# A helical minibinder against a PaaI family thioesterase

The starting design was a 93-residue helical minibinder, set against a PaaI family thioesterase from Erythrobacteraceae.

Target sequence: MSTRDGTLLPCPDQPGWQEWHVPGPFNRDILGRLLVRDAGDGTARTRIDPLPHMGNVAGYVHGGIISAFADVSLFAGPGILLGKDFAAATTIELSVQFVGAGSMDQPLEAIVSVLRETGRMIFIQGRIVQGDSPVAGFSGIVRKLSA

Starting binder sequence: LERLLRSLLRAYRRLQRAKTPEERERELAQAIRAYRRFERQVRRMQRSGSASDRAALREFEEYFGMGPDEFLERFRRALEYEARRVRAEARND

In silico complex, binder last:
């Protein structure tokens, strides 16, 4: 059975970044373009740019968007850091700590680390920031699936 | 088409992971060759007019959210950017 995977595509309008392309309406219409780069220090950076539908009633980024961004970052981060061509993978666990409001006026970036990779699992942690402002912390476990 | 696309994507990934100027120059050359093979096949399919070729190009567009011409242009711009970096590295040595 086919499962979700991402493809790294060039992003020439954002030098230094690549796009983590996942087909389907959730990523296309809800999250928008997800960018990823190797930060060169053992971490990956992922990024989304806020879109109007992402705001909550107070005008900040909705917590559901923060969680979805963290979830996709569990794949995009290891994708670029480990050079893996994920044929299939699924989230086993995602934990998010909402520590600050997300501004609609600037990019959300995650700083993503791989804690450990085993034959079947990848253990990931990260934090979501806007500049120096903390927005969320997160951790997760991804199970790699055989074709 | 799919085999050539995978070849192009893999070549671009190797280029992005290259660590030395020599590796980058070599991987750039490989990526350009993979791009030309993929472009040639896309152009052939666009000219053929067959139902199977049109269906394959529609499936491609559905998957990436962009038509083949836009996809090719994105890669061309990306490879031009990398070529400028390779030339700049050569001048600084």
């Amino acid at each position: 059975m086919s499962t979700r995977d991402g493809t790294l595509l060039p992003c020439p309008d954002q030098p230094g970044w690549q796009e983590w392309h996942v087909p389907g309406p959730f990523n296309r219409d809800i999250l928008g373009r997800l960018l990823v780069r190797d930060a060169g220090d053992g971490t990956a950076r992922t990024r989304i740019d806020p879109l109007p539908h992402m705001g909550n009633v107070a005008g900040y980024v909705h917590g559901g968007i923060i969680s979805a961004f963290a979830d996709v970052s569990l794949f995009a981060g290891p994708g670029i850091l480990l050079g893996k061509d994920f044929a299939a993978a699924t989230t086993i666990e995602l934990s998010v700590q909402f520590v600050g409001a997300g501004s609609m006026d600037q990019p959300l970036e995650a700083i993503v680390s791989v804690l450990r990779e085993t034959g079947r699992m990848i253990f990931i942690q990260g934090r979501i920031v806007q500049g120096d402002s903390p927005v969320a912390g997160f951790s997760g476990i991804v199970r790699k699936l055989s074709a | 088409l799919e085999r050539l696309l995978r070849s192009l994507l893999r070549a671009y990934r190797r280029l992005q992971r290259a660590k030395t100027p020599e590796e980058r120059e070599r991987e750039l050359a490989q990526a350009i060759r993979a791009y030309r093979r993929f472009e040639r096949q896309v152009r052939r399919m666009q000219r053929s007019g067959s139902a199977s070729d049109r269906a394959a190009l529609r499936e491609f567009e559905e998957y990436f959210g962009m038509g083949p011409d836009e996809f090719l242009e994105r890669f061309r711009r990306a490879l031009e950017y990398e070529a400028r970096r390779v030339r700049a590295e050569a001048r600084n040595d």

All structures and outcomes here come from computational prediction and may not reflect real binding.

Three binder helices met the target. From helix 1, L9 lay against target T7, Y12 touched target P10, and R17 hydrogen-bonded to the backbone of target I80. From helix 3, Y63 hydrogen-bonded to target T7 and H21 and rested on H21 and P23, while F64 covered target L9 and H21. Helix 4 laid F71 on target L9, and R74, F75, R77, A78 and Y81 along the target loop containing P10, P12 and P15. Binder R74 also bonded to the P10 backbone and formed a salt bridge with target E19.

Each round mutated the running best, initially this design, and was compared with it. All mutations were in the binder.

## Round 1: F64M

F64M rendered the binder less potent in the prediction. The helix 3 phenylalanine had covered target L9 and H21, whereas methionine reached only L9. Binder Y63 gained target T3 but stopped packing on H21, and F71 left target L9. A flat, rigid ring probably supported this cluster better than a flexible chain.

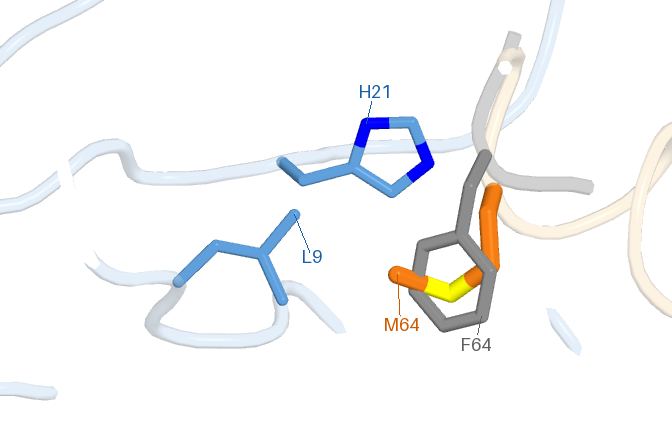
F64M beside target L9 and H21, with the old side chain gray, the new one orange and target residues blue. These views use one predicted model apiece and draw its polar contacts as dashes; a bond that most other predictions lack is treated as absent in the text.

## Round 2: F71V

The predicted binding outcome for F71V was a wash. Valine in helix 4 lost the ring's contact with target L9, and binder Y63 lost its bonds to target T7 and H21. However, binder M66 settled against target L9 and H21, and F64 made a backbone hydrogen bond to H21, which may have compensated. The mutation was not kept.

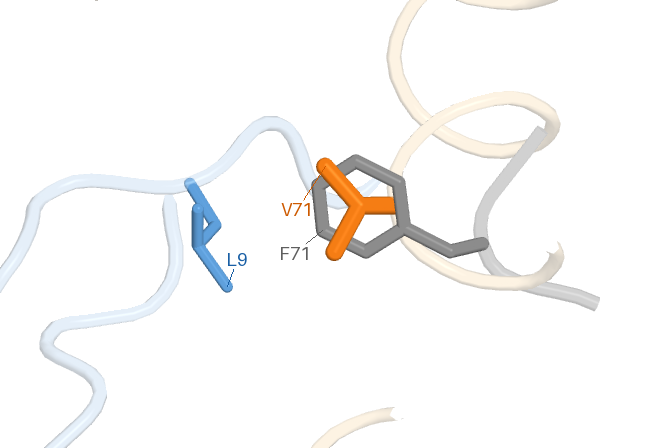
F71V beside target L9.

## Round 3: F64T

Predicted binding after F64T was weaker. Small, polar threonine only grazed target L9 and H21. As with methionine, binder Y63 stopped packing on H21 and F71 on L9, suggesting that the ring at 64 also positioned its neighbors. F64 stayed.

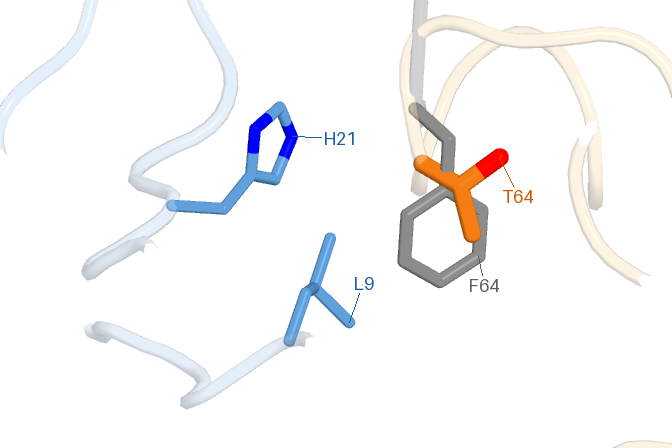
F64T beside target L9 and H21.

## Round 4: R77L

The change to R77L left the modelled hold on the target neither tighter nor looser. Leucine in helix 4 rested on target P12 as arginine had, so this contact apparently needed hydrocarbon more than charge. The running best retained arginine.

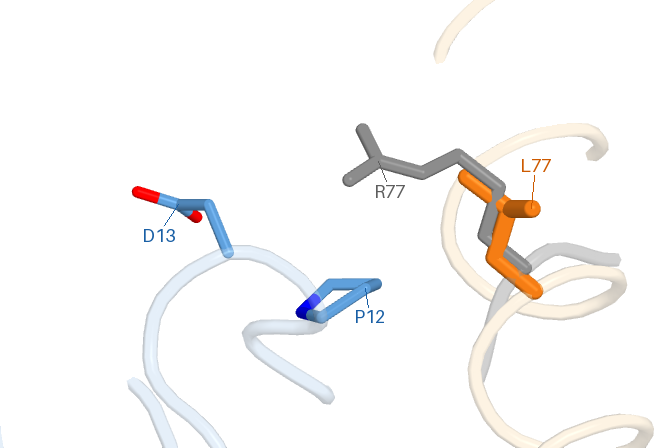
R77L beside target P12 and D13.

## Round 5: R17L and F75Y

The R17L and F75Y mutations compromised predicted affinity. Leucine in helix 1 could not replace arginine's hydrogen bond to the target I80 backbone. Tyrosine in helix 4 still lay on target P10, but binder R74 no longer packed there. Either mutation could have been responsible, and both were dropped.

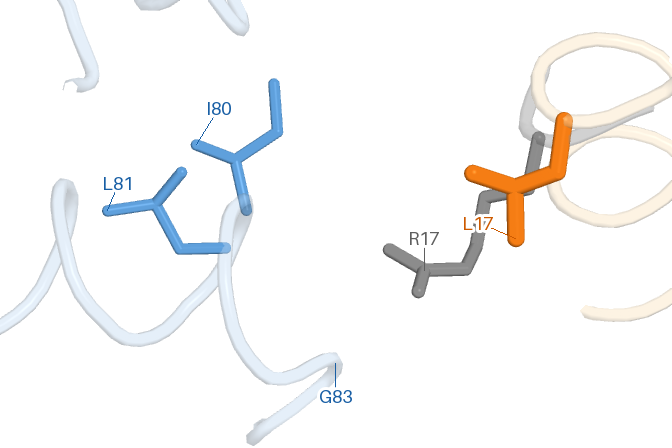
R17L beside target I80, L81 and G83.

## Round 6: L9V, Y63T and R74H

Together, L9V, Y63T and R74H rendered the binder far less potent in the prediction. No reliable bound arrangement emerged, so the new contacts could not be read. The mutations shortened side chains in three helices that had engaged target T7, H21, P10 and E19, and the loss could not be assigned to any one.

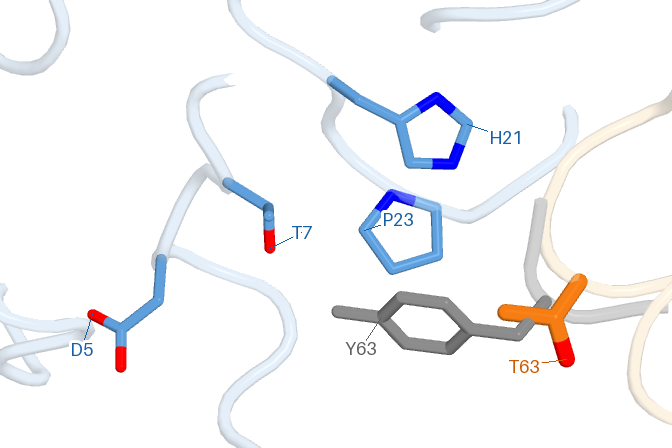
Y63T beside target D5, T7, H21 and P23.

## Round 7: Y63T and F75L

The predicted outcome for Y63T with F75L, relative to the running best, was a large loss. Threonine kept the backbone hydrogen bond to target H21 but gave up the T7 bond and the packing on H21 and P23. Leucine at 75 still touched target P10, while binder L9 shifted from target T7 to target L9. Losing the tyrosine ring was a plausible cause, though not an isolated one.

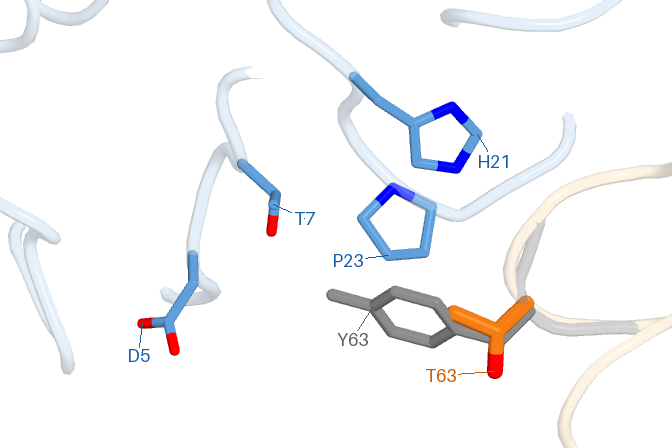
Y63T beside target D5, T7, H21 and P23.

## Round 8: R13N and A78K

Binding after R13N and A78K was predicted to be weaker. Position 13 in helix 1 only skimmed the target loop around G83, before and after, and lysine in helix 4 touched target P10 as alanine had. Binder Y12 gained target L8, L9 and Q18, but R17 lost its bond to target I80. The longer lysine may have shifted the binder, although the contacts did not settle the cause.

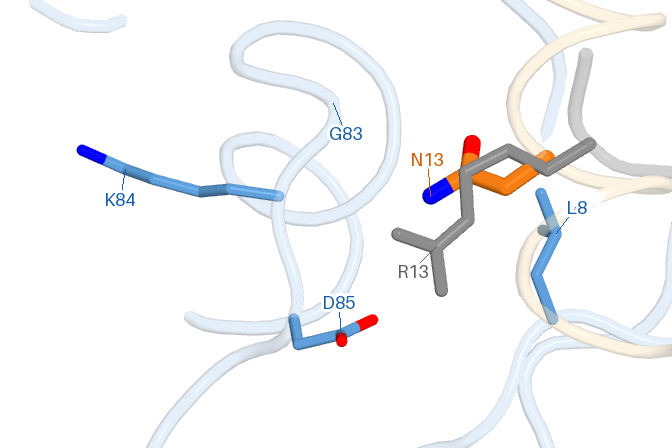
R13N beside target L8, G83, K84 and D85.

## Round 9: R17Y, F71L and R74A

With R17Y, F71L and R74A, the modelled hold became much looser. Tyrosine preserved the bond to the target I80 backbone and added G83, and leucine still reached target L9. Alanine, however, lost the target E19 salt bridge, the P10 hydrogen bond and most of the packing on P10 and P12. Binder Y63 also released target T7 and H21, but that had been tolerated in round 2, making R74A the likeliest cause.

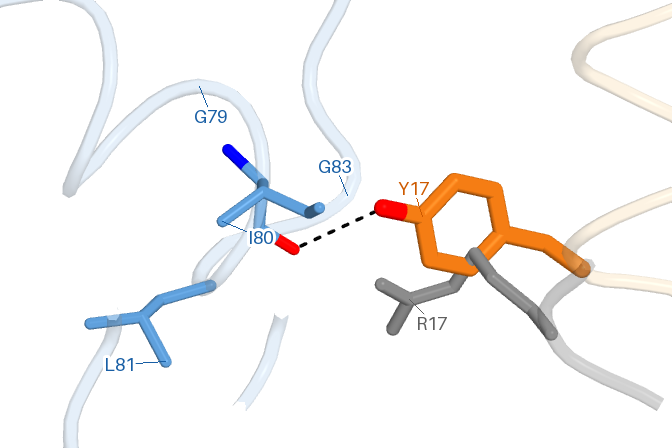
R17Y beside target G79, I80, L81 and G83.

## Round 10: L9Y

The L9Y mutation severely compromised predicted affinity. Leucine had rested on target T7, whereas tyrosine lay against target L8 and L9 and hydrogen-bonded to the L8 backbone. Binder Y63 traded its T7 bond for packing on target R4 and T7, and F64 lost target H21. The larger ring seemed to gain its contacts by disturbing those of helix 3.

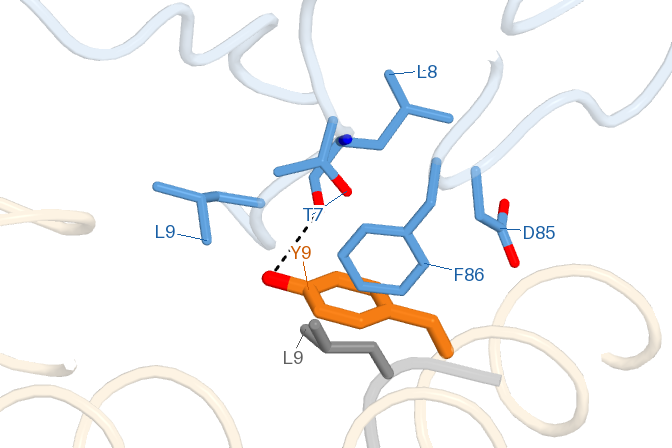
L9Y beside target T7, L8, L9, D85 and F86.

## Round 11: L9R and Y63F

L9R and Y63F rendered the binder less potent in the model. Arginine hydrogen-bonded to target T7 and paired with D85, but also approached the like charge of target R4. Phenylalanine, lacking the hydroxyl, lost the T7 bond while packing on target M1, R4, T7, H21 and P23. Binder F64 again lost H21, which, along with charge repulsion, may have outweighed the gains.

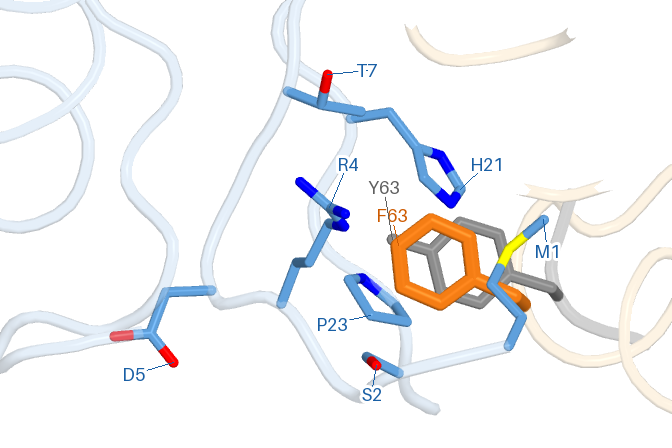
Y63F beside target M1, R4, T7, H21 and P23.

## Round 12: R74Y

The predicted binding outcome for R74Y was a large loss, and no dependable pose was found. Arginine had combined packing on target P10 and P12, a bond to the P10 backbone and a salt bridge to E19. A neutral, rigid ring presumably could not do all of this. As a lone mutation, it showed directly how much the design relied on position 74.

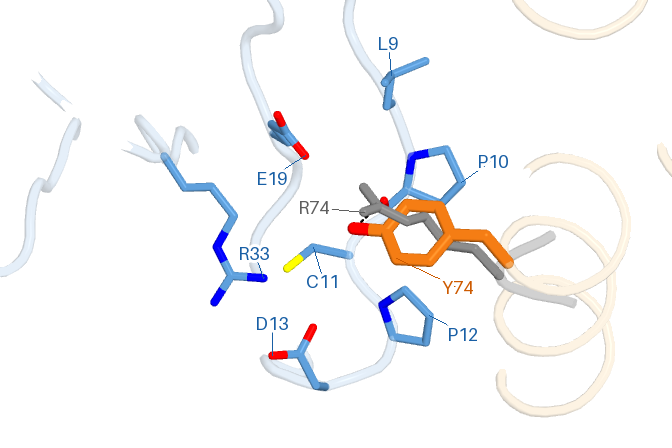
R74Y beside target P10, P12, E19 and neighboring residues.

## Round 13: R17E and R77V

Predicted binding after R17E and R77V was about the same. Glutamate lost the bond to target I80 and only brushed G83, while valine maintained contact with target P12. Binder F75 gained target L9, and Y63 lost its T7 bond. R17 thus appeared dispensable at this stage, so its lost bond alone was unlikely to explain round 5. Neither mutation was kept.

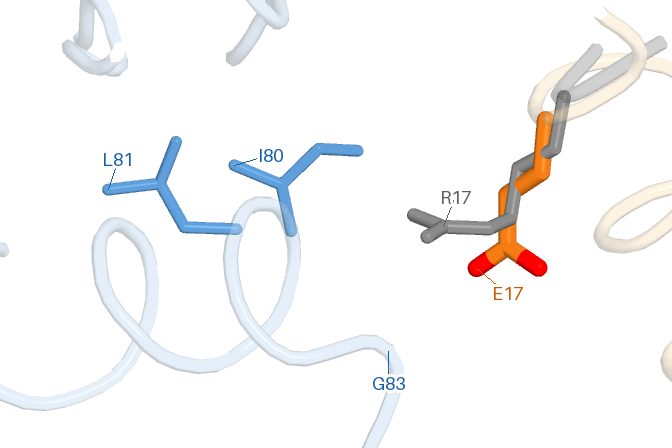
R17E beside target I80, L81 and G83.

## Round 14: Y12D

The change to Y12D loosened the modelled hold. Tyrosine in helix 1 had rested on target P10, but aspartate scarcely reached P10 or Q18, and binder R74 lost its bond to the P10 backbone. A short, charged group was probably a poor cover for the nonpolar proline ring. The starting design remained the running best.

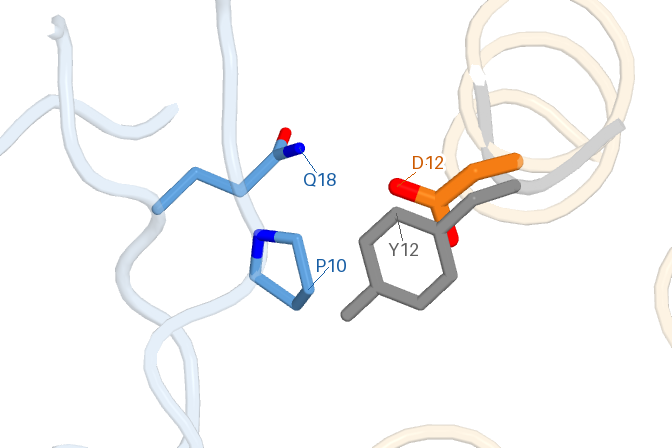
Y12D beside target P10 and Q18.

## Round 15: G65D

The G65D mutation boosted predicted affinity. Glycine, in the loop after helix 3, had made no lasting contact. Aspartate lay against target R28 and formed a salt bridge with it, apparently more than repaying the loss of the bond between binder Y63 and target T7. This design became the running best.

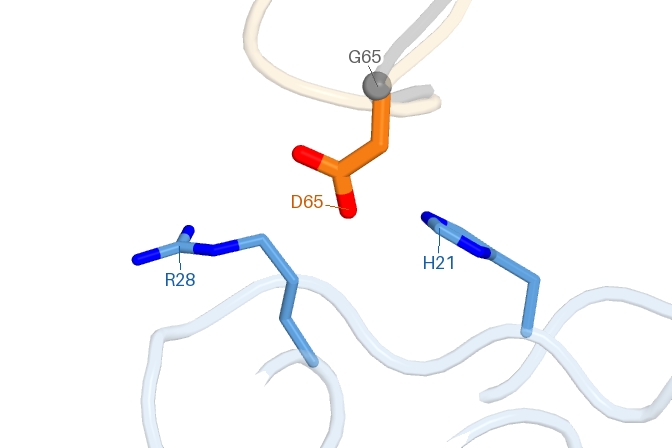
G65D beside target H21 and R28.

## Round 16: Q16I, A56Q and L57I

Q16I, A56Q and L57I rendered the binder more potent in the prediction. In helix 1, isoleucine packed against target Q18, which glutamine had only grazed. Binder Y12 gained target L9, while R74 stopped packing on P10. Positions 56 and 57 in helix 3 had no steady target contact before or after, so the nonpolar surface at 16 was the most visible explanation, though unproven. All three were carried forward.

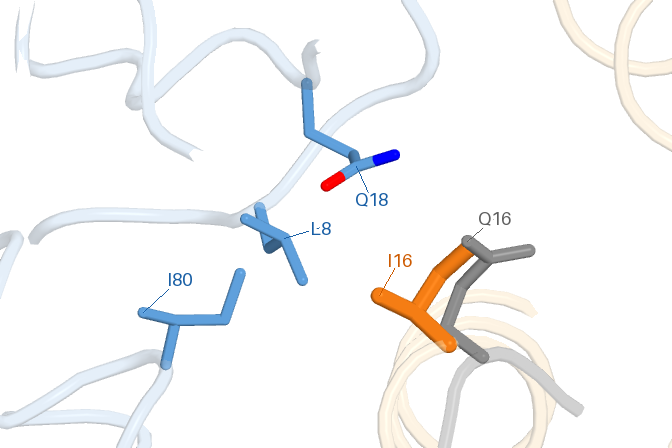
Q16I beside target L8, Q18 and I80.

## Round 17: E27H and A78G

The predicted binding outcome for E27H with A78G was a gain. Position 27 in helix 2 stayed off the target, and glycine gave up most of alanine's contact with target P10. Meanwhile, binder Y12 reached target L8, and R13 hydrogen-bonded to the backbones of target G79 and L82, as R13 and R17 left G83. Removing the methyl group may have let helix 1 seat differently, but E27H could also have contributed. Both joined the running best.

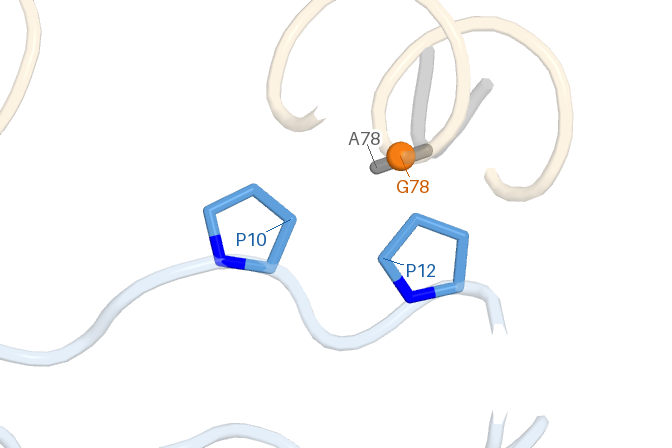
A78G beside target P10 and P12.

## Round 18: Y12V, Y63L and D65W

Predicted binding after Y12V, Y63L and D65W was weaker. Valine kept only P10 of the target L8, L9, P10 and Q18 surface that tyrosine had covered. Leucine reached target M1 but stopped packing on H21. Tryptophan spread across target H21, V22, P23, N27 and R28, at the cost of the salt bridge. Binder R13 and R17 also lost backbone bonds around target L82. The broad new contact apparently did not offset these losses, and the set was discarded.

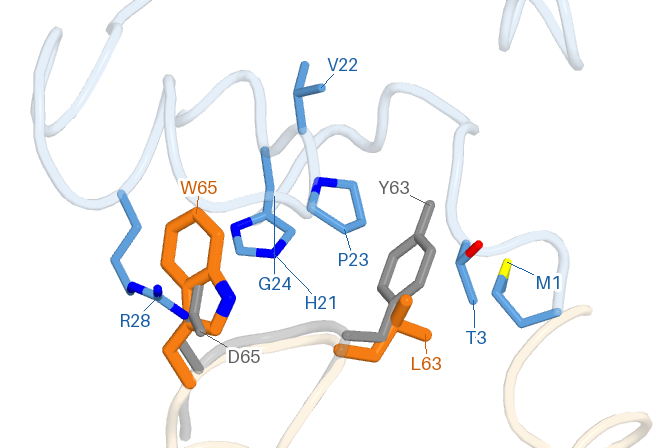
Y63L and D65W beside target M1, H21, P23, R28 and neighboring residues.

## Round 19: R17P and G78A

With R17P and G78A, the modelled hold became looser. Binder R17 had by now been bonding to the backbones of target I80, L81 and L82. Proline could donate no such bonds and may have distorted helix 1. Alanine regained target P10, while binder R13 lost its bonds to target G79 and L82, reversing the shift of round 17. Either mutation could have mattered, and neither was kept.

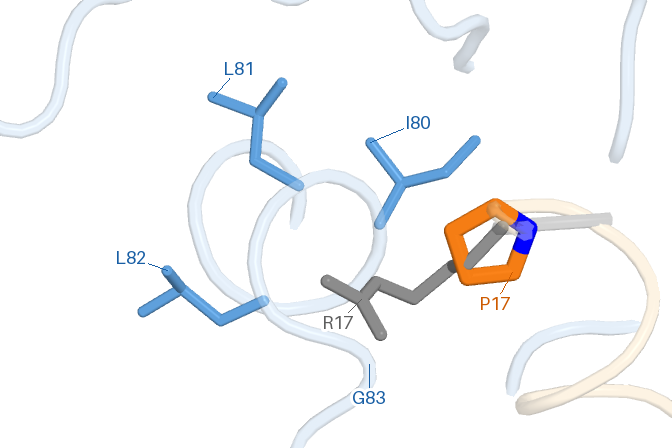
R17P beside target I80, L81, L82 and G83.

## The final design

The best design came from round 17 and carried Q16I, E27H, A56Q, L57I, G65D and A78G. It was predicted to bind far better than the start, with a confidently modelled interface.

Final binder sequence: LERLLRSLLRAYRRLIRAKTPEERERHLAQAIRAYRRFERQVRRMQRSGSASDRAQIREFEEYFDMGPDEFLERFRRGLEYEARRVRAEARND

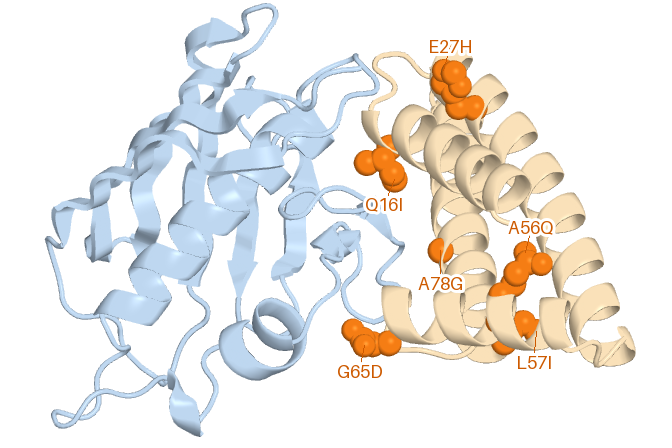
The whole final complex, with the target pale blue, the binder pale orange and side chains that differ from the start as orange spheres.

## What this target wants from a binder

The predictions favored a nonpolar, largely aromatic center, with binder F64 on target L9 and H21, Y63 on H21 and P23, and Y12 across L8, L9, P10 and Q18. The ring at 63 seemed more important than its hydrogen bond to T7. Leucine suited binder position 9, and the best design placed isoleucine at 16 against target Q18 and I80.

Around this center, the predictions favored complementary charges, above all arginine at 74 facing target E19 and aspartate at 65 facing target R28. In the final model, binder R13 and R17 bonded to the target backbone between G79 and L82, R13 and R14 paired with target D85, and K19 paired with target D38, although none of these was tested alone. Glycine at 78 accompanied that arrangement, while positions 71 and 77 tolerated smaller nonpolar side chains.

The predictions argued against replacing R74, removing the rings at 12, 63 or 64, placing a bulky ring at 9, and probably putting proline at 17. New contacts tended not to help when they displaced established ones.